# Fitting a minibinder to a cyclase domain

A site that mixes hydrophobic side chains with exposed backbone and charged groups poses two problems at once: a binder must cover the nonpolar surface while leaving no buried polar group without a partner. Here that site lay across helices, strands and loops of an adenylate/guanylate cyclase domain-containing protein from Pseudomonadota, and the binder was a 71-residue helical miniprotein. All structures and outcomes were computed predictions, and binding was never measured.

Target sequence: MRGFSNLSRSMTPTAMIELLAAYHALVVPIIRAHGGSVDKFLGDGILTSFGAVEPSTTYARDALESAVVIAQATQEWRAHRLDLGMTAPDIGMGLASGRILFGAIGIEDRLEYTVLGDAVNLAAKLEKQTKAEQVRGLTTAETYVLAYEQGFKHPLDVRPARRIAGIDGEFDLMVIA

Starting binder: QNFPYVLTRREARSMASGAITLYGIEDERIRRAIKRETERRIDEHIRRHGTIENGEFYQALADAMEEVLNQ

Co-folded model of the target and the binder:
Amino acid sequence: MRGFSNLSRSMTPTAMIELLAAYHALVVPIIRAHGGSVDKFLGDGILTSFGAVEPSTTYARDALESAVVIAQATQEWRAHRLDLGMTAPDIGMGLASGRILFGAIGIEDRLEYTVLGDAVNLAAKLEKQTKAEQVRGLTTAETYVLAYEQGFKHPLDVRPARRIAGIDGEFDLMVIA
Amino acid sequence: QNFPYVLTRREARSMASGAITLYGIEDERIRRAIKRETERRIDEHIRRHGTIENGEFYQALADAMEEVLNQ
């Protein structure tokens, strides 16, 4: 979710929790239904992975299909809340593929499970890039090709030769929504 | 429509940490107090009932925040 941290500073704890509860209840089941894992909650964001916790030969297809469904569901959710005069935060998504690490990192009296890797960083930066591209979700052409080879059939618009803030070079980006 | 789902202890703790950070309380002692109280309530619920669902998690978080912030 974008812009939520500024909004949350003016909200009661109950109002903030209600909004987060609604958002998570919409997104988490979709991720899990497509074989995804929620690896970390990042305040107003969710880090997920496909084909890493449970190996899969269709992980890129599953991830991209999940992202398309989430984009539709969150758009409808946002429209419904606006019709009721309720808080309706904007939602962005970024998707990348690559090698990632699984591990548990303990801090004092607890363990924190986390996911590390270049694909994680790229996905986060793609999510932030959605505002600059005025879209709701982005992935790379590399990820799209992989998903297509795994059975993903939904055509995506291309944004060629884009620079992503914080990353050297240019990327052909695919618009998820 | 809200769809109930079960959370692992790890997931519930990650959700609590994220929500507390997002709320933006500047005082680190208050953030730590909320986090400790939320985790205590989550752990107790799981110990008594075996699992924790999303609604039960959010209730635990709300109760912990109210308790600490109203002290």
């Amino acid at each position: 979710m974008r812009g939520f941290s500024n909004l949350s500073r003016s909200m009661t704890p109950t109002a903030m929790i209600e909004l987060l509860a609604a958002y998570h209840a919409l997104v988490v089941p979709i991720i899990r239904a497509h074989g995804g894992s929620v690896d970390k909650f990042l305040g107003d964001g969710i880090l997920t992975s496909f084909g890493a916790v449970e190996p899969s030969t269709t992980y890129a297809r599953d991830a991209l299909e999940s992202a398309v469904v989430i984009a539709q569901a969150t758009q409808e959710w946002r429209a419904h809340r606006l019709d009721l005069g309720m808080t309706a935060p904007d939602i962005g998504m970024g998707l990348a593929s690559g090698r990632i690490l699984f591990g548990a990192i303990g801090i004092e009296d607890r363990l924190e499970y986390t996911v590390l890797g270049d694909a994680v960083n790229l996905a986060a930066k793609l999510e932030k890039q959605t505002k600059a591209e005025q879209v709701r979700g982005l992935t790379t052409a590399e990820t799209y090709v992989l998903a297509y080879e795994q059975g993903f059939k939904h055509p995506l618009d291309v944004r060629p030769a884009r620079r992503i803030a914080g990353i050297d070079g240019e990327f052909d980006l695919m618009v998820i929504a | 429509q809200n769809f109930p789902y079960v959370l692992t202890r790890r997931e519930a703790r990650s959700m609590a940490s994220g929500a507390i950070t997002l709320y933006g309380i500047e005082d680190e002692r208050i953030r730590r107090a909320i986090k400790r109280e939320t985790e205590r309530r989550i752990d107790e619920h799981i110990r008594r009932h075996g699992t924790i669902e999303n609604g039960e998690f959010y209730q635990a978080l709300a109760d912990a925040m109210e308790e600490v912030l109203n002290q």

Each variant was compared with the working design, the best binder up to that point.

## 1. Y58L

Y58L, in the binder's third helix, was predicted to bind more weakly. Tyr58 had rested against target Ile17, Leu20 and Ala21 and hydrogen-bonded to His24. Leucine lacks both the ring and the hydroxyl, which may explain the loss, although the variant could not be placed reliably on the target. Tyrosine was retained.

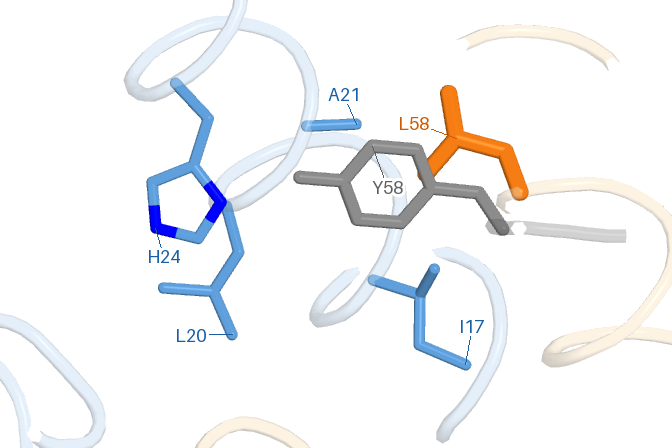
Y58L near target Ile17, Leu20, Ala21 and His24, with the old side chain gray, the new one orange and target residues blue. The close-ups each come from a single predicted structure, whose polar contacts are dashed; the text follows the consensus of the predictions, so the two can differ.

## 2. V6P and T21N

Together, V6P and T21N ranked higher, and both entered the working design. In the binder's opening loop, Pro6 preserved valine's backbone hydrogen bond to target Arg32. Position 21, in the first helix, had no consistent target contact before or after. Proline may have stiffened the loop, but neither substitution could be credited alone.

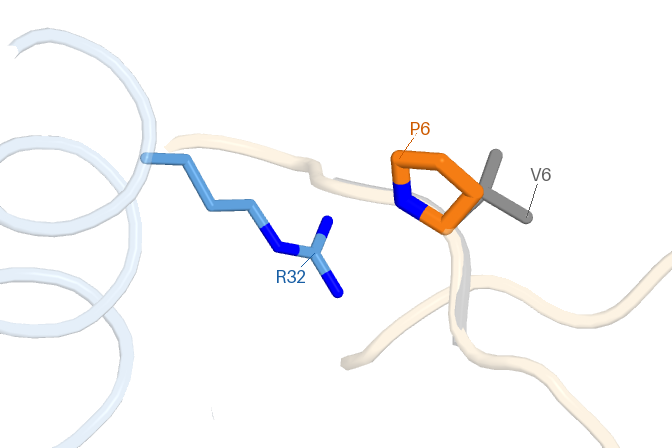
V6P beside target Arg32.

## 3. M15I

M15I, in the first helix, strengthened the modelled interaction and was carried forward. Methionine had touched target His24 and Phe41, whereas isoleucine touched only Phe41. Elsewhere, binder Leu22, Tyr58 and Ala62 gained packing against target Met16, His24 and Ile17, respectively. The shorter hydrophobic side chain may have let the helices settle more snugly.

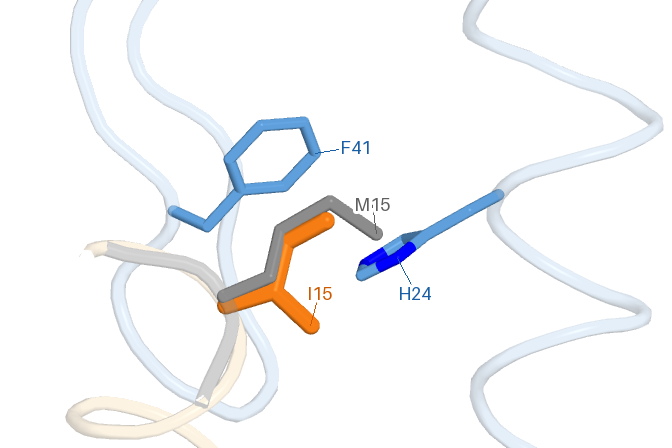
M15I with target His24 and Phe41.

## 4. S17E

S17E, also in the first helix, left predicted binding essentially unchanged and was not adopted. Neither serine nor glutamate engaged the target persistently. Binder Ile15 gained contact with target His24, and binder Ala62 with target Thr14, without evident benefit.

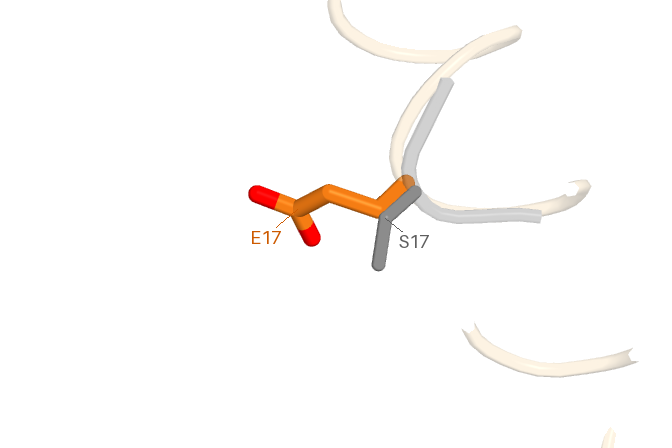
S17E, with no target residue close enough to draw.

## 5. I15K

I15K was computed to be strongly unfavorable, so Ile15 stayed. Isoleucine had lain against target Phe41, while the lysine variant yielded no dependable binding arrangement. Since methionine and isoleucine had both been accommodated, the likely difficulty was burying a charge in a nonpolar contact.

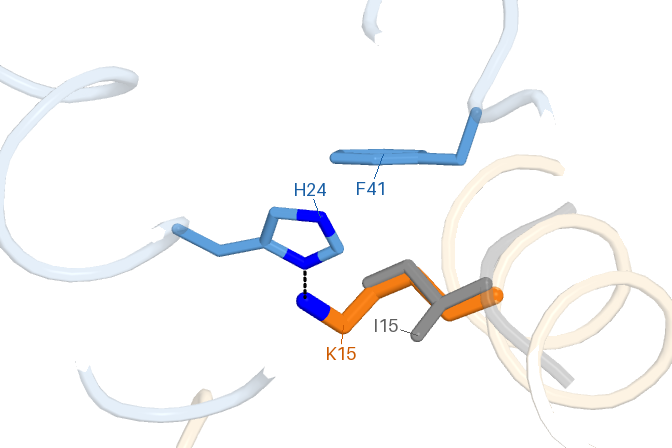
I15K with target His24 and Phe41.

## 6. I42T

With I42T, in the second helix, the binder was predicted to bind more tightly. Neither isoleucine nor the smaller, more polar threonine made lasting contact with the target, so the contacts did not explain the gain. Thr42 joined the working design.

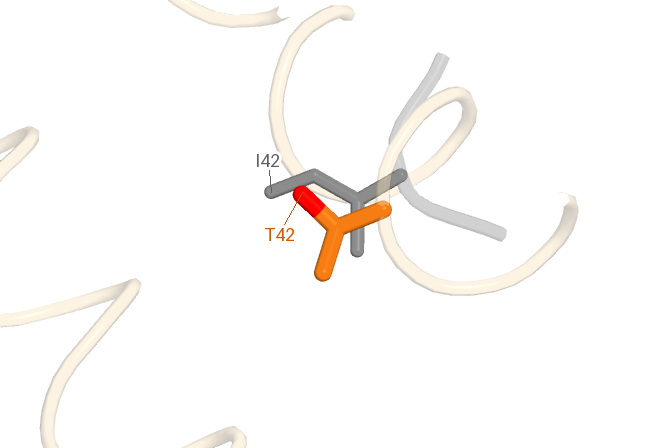
I42T, with no target residue within drawing range.

## 7. N54I

N54I, in the third helix, ranked far lower and was discarded. Asparagine had only grazed target Ala25, and isoleucine found no regular partner. Binder Tyr5 also lost its packing against target His24 and Ala25, suggesting that Asn54 indirectly helped position the opening loop.

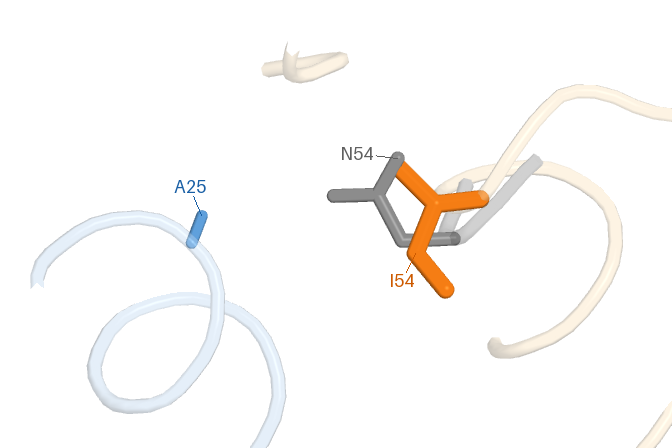
N54I near target Ala25.

## 8. L61K

The third-helix variant L61K was predicted to bind much worse. Leu61 had packed against target Ile17, and with lysine the binder's placement became uncertain. A nonpolar partner offers an ammonium group nothing to replace the water it sheds, a plausible source of the penalty. Leucine remained.

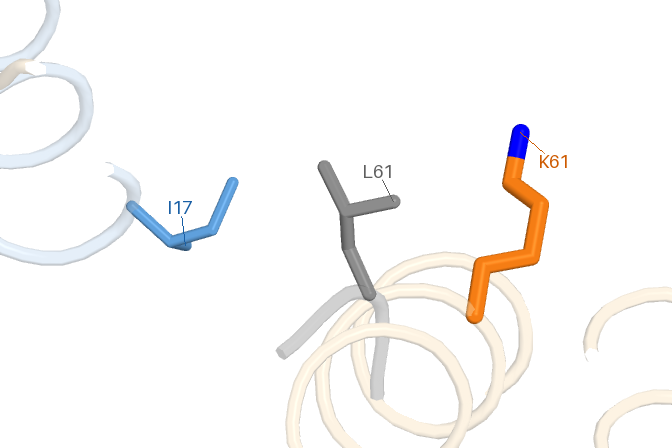
L61K near target Ile17, with the variant superimposed on the earlier design's pose.

## 9. T51V

T51V was computed to be favorable and was kept. In the loop between the second and third helices, it exchanged a hydroxyl for a methyl group with little change in shape. Neither residue maintained a target contact, leaving the improvement unexplained by the interface.

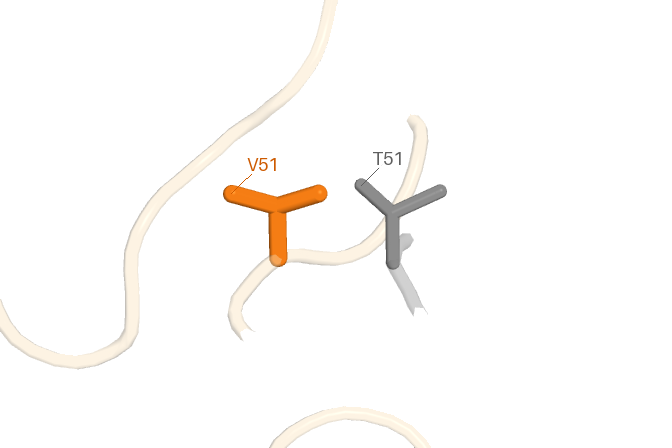
T51V, with no target residue near enough to show.

## 10. A19H

A19H, in the first helix, made the modelled interaction much weaker and was rejected. Alanine had lightly brushed target Met16, Ile17, Leu20 and Gly43. Histidine packed against Met16, Ile17 and Leu20, but binder Tyr23 lost its hydrogen bond to target Met11 and its contact with Thr12, while binder Met65 parted from target Ile17. The bulky ring probably acted as a wedge, gaining contacts at its neighbors' expense.

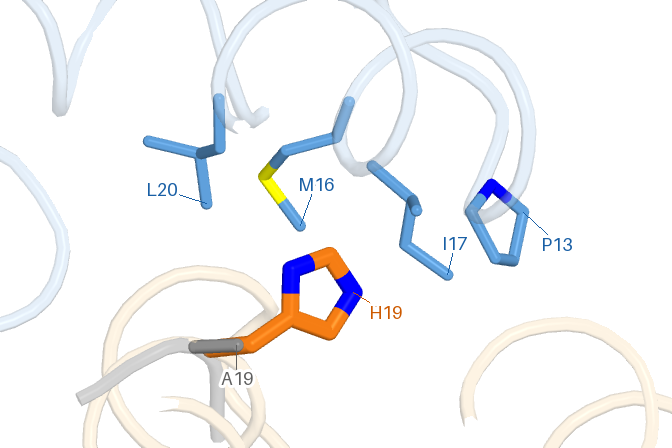
A19H among target Pro13, Met16, Ile17 and Leu20.

## 11. Y23L

Y23L, in the first helix, ranked lower and was set aside. Tyrosine had hydrogen-bonded to the backbone of target Met11 and lain against Thr12, Pro13 and Met16. Leucine kept only the packing with Pro13 and Met16. Binder Glu66 also lost its contact with target Pro13 and its hydrogen bond to the Thr14 backbone. Hydrophobic bulk apparently replaced only part of tyrosine's role.

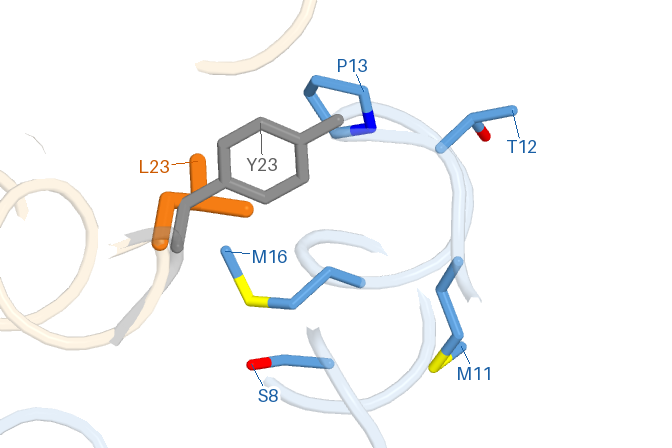
Y23L with target Ser8, Met11, Thr12, Pro13 and Met16.

## 12. G18T

The first-helix variant G18T was predicted to bind far more weakly. Glycine had skimmed target Phe41, Leu42 and Gly43. Threonine hydrogen-bonded to the Phe41 backbone and packed against Gly43, but binder Leu22 lost contact with target Met16. A branched side chain probably crowded this close approach, costing more than the new bond returned. Gly18 was retained.

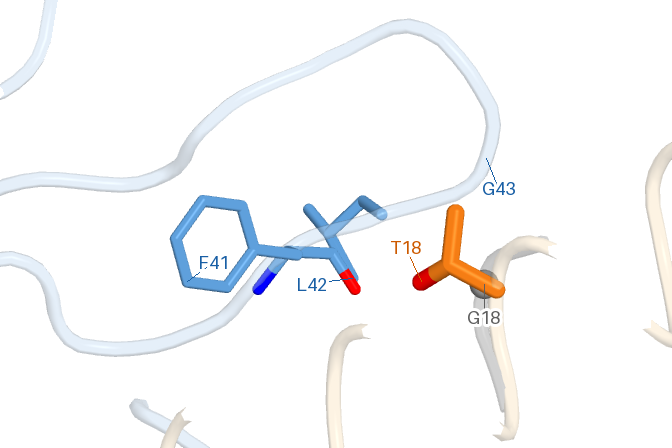
G18T beside target Phe41, Leu42 and Gly43.

## 13. Y23G

Y23G was computed to be highly unfavorable and was dropped. Tyrosine's hydrogen bond and packing gave way to a marginal contact with target Met16. Binder Glu66 lost its packing against target Pro13 and its hydrogen bonds to the backbone and side chain of Thr14. The penalty exceeded that of Y23L, suggesting that leucine's remaining packing had been useful.

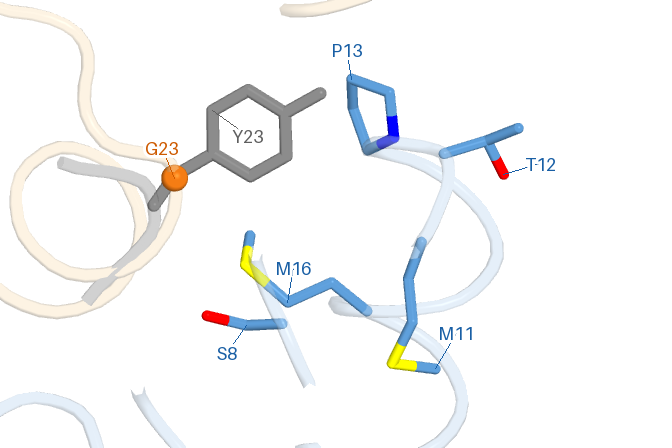
Y23G with target Ser8, Met11, Thr12, Pro13 and Met16.

## 14. Y58L in the updated working design

Y58L, now made in the updated working design, ranked far lower and was not kept. Leucine still touched target Ile17 and Ala21 but lost tyrosine's packing and hydrogen bond with His24. Binder Ile15 gained contact with that histidine, while binder Leu69 lost target Pro13. The losses in both backgrounds suggested that tyrosine's reach to His24 mattered.

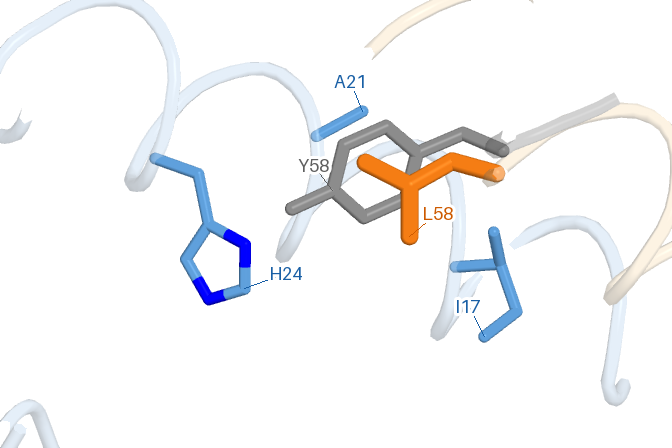
Y58L near target Ile17, Ala21 and His24.

## 15. Y23M and Y58L

Combining Y23M with Y58L greatly weakened the modelled interaction, and neither was adopted. The substitutions removed the tyrosines that had hydrogen-bonded to target Met11 and His24, respectively, and no trustworthy arrangement of the complex emerged. Because Y58L alone had been very unfavorable, methionine's own effect could not be judged.

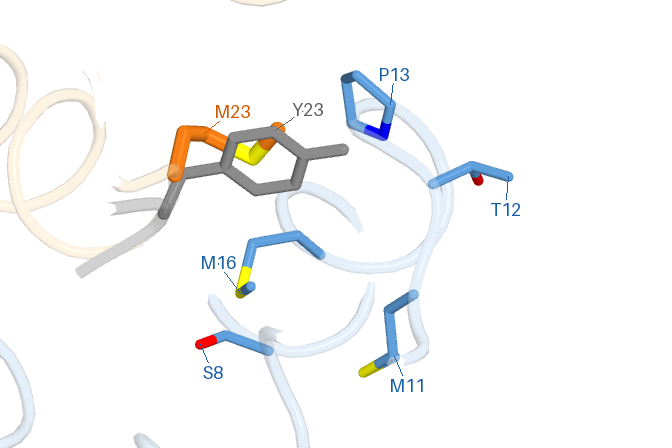
Y23M with target Ser8, Met11, Thr12, Pro13 and Met16.

## The final design and what the predictions favor

The best design was variant 9, carrying V6P, M15I, T21N, I42T and T51V. It ranked far higher than the start, and its interface was predicted with confidence.

Final binder: QNFPYPLTRREARSIASGAINLYGIEDERIRRAIKRETERRTDEHIRRHGVIENGEFYQALADAMEEVLNQ

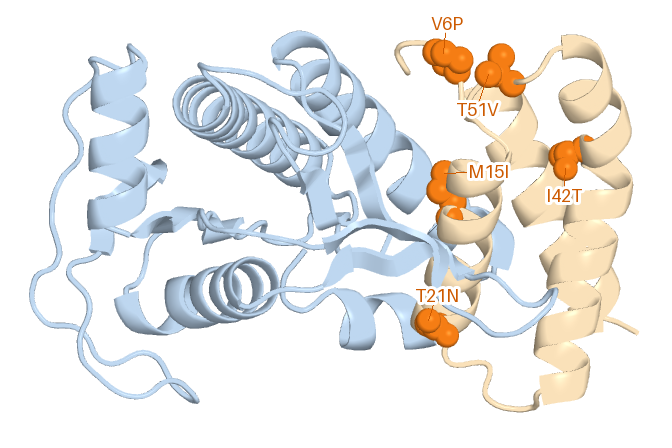
The final complex, with the target pale blue, the binder pale orange and side chains that differ from the start as orange spheres.

The predictions favored a hydrophobic center, with binder Ile15 against target Phe41 and binder Leu61 against target Ile17. Around it they favored tyrosines at binder positions 23 and 58, each combining ring packing with a hydrogen bond, to the target's Met11 backbone and His24, respectively. Small residues suited binder positions 18 and 19, where the first helix ran close to the target.

Other contacts were modelled but not tested by substitution. Binder Tyr5, Leu22 and Met65 extended the packing, Arg10 and Ser14 hydrogen-bonded to the backbone of a target strand, Glu11 formed a salt bridge with target Arg32, and Glu66 hydrogen-bonded to target Thr14.

In the binder, the predictions argued against lysine at 15 or 61, added bulk at 18 or 19, smaller replacements for Tyr23 or Tyr58, and isoleucine in place of Asn54. They favored preserving the fit of the whole interface over adding a local contact that disturbed its neighbors.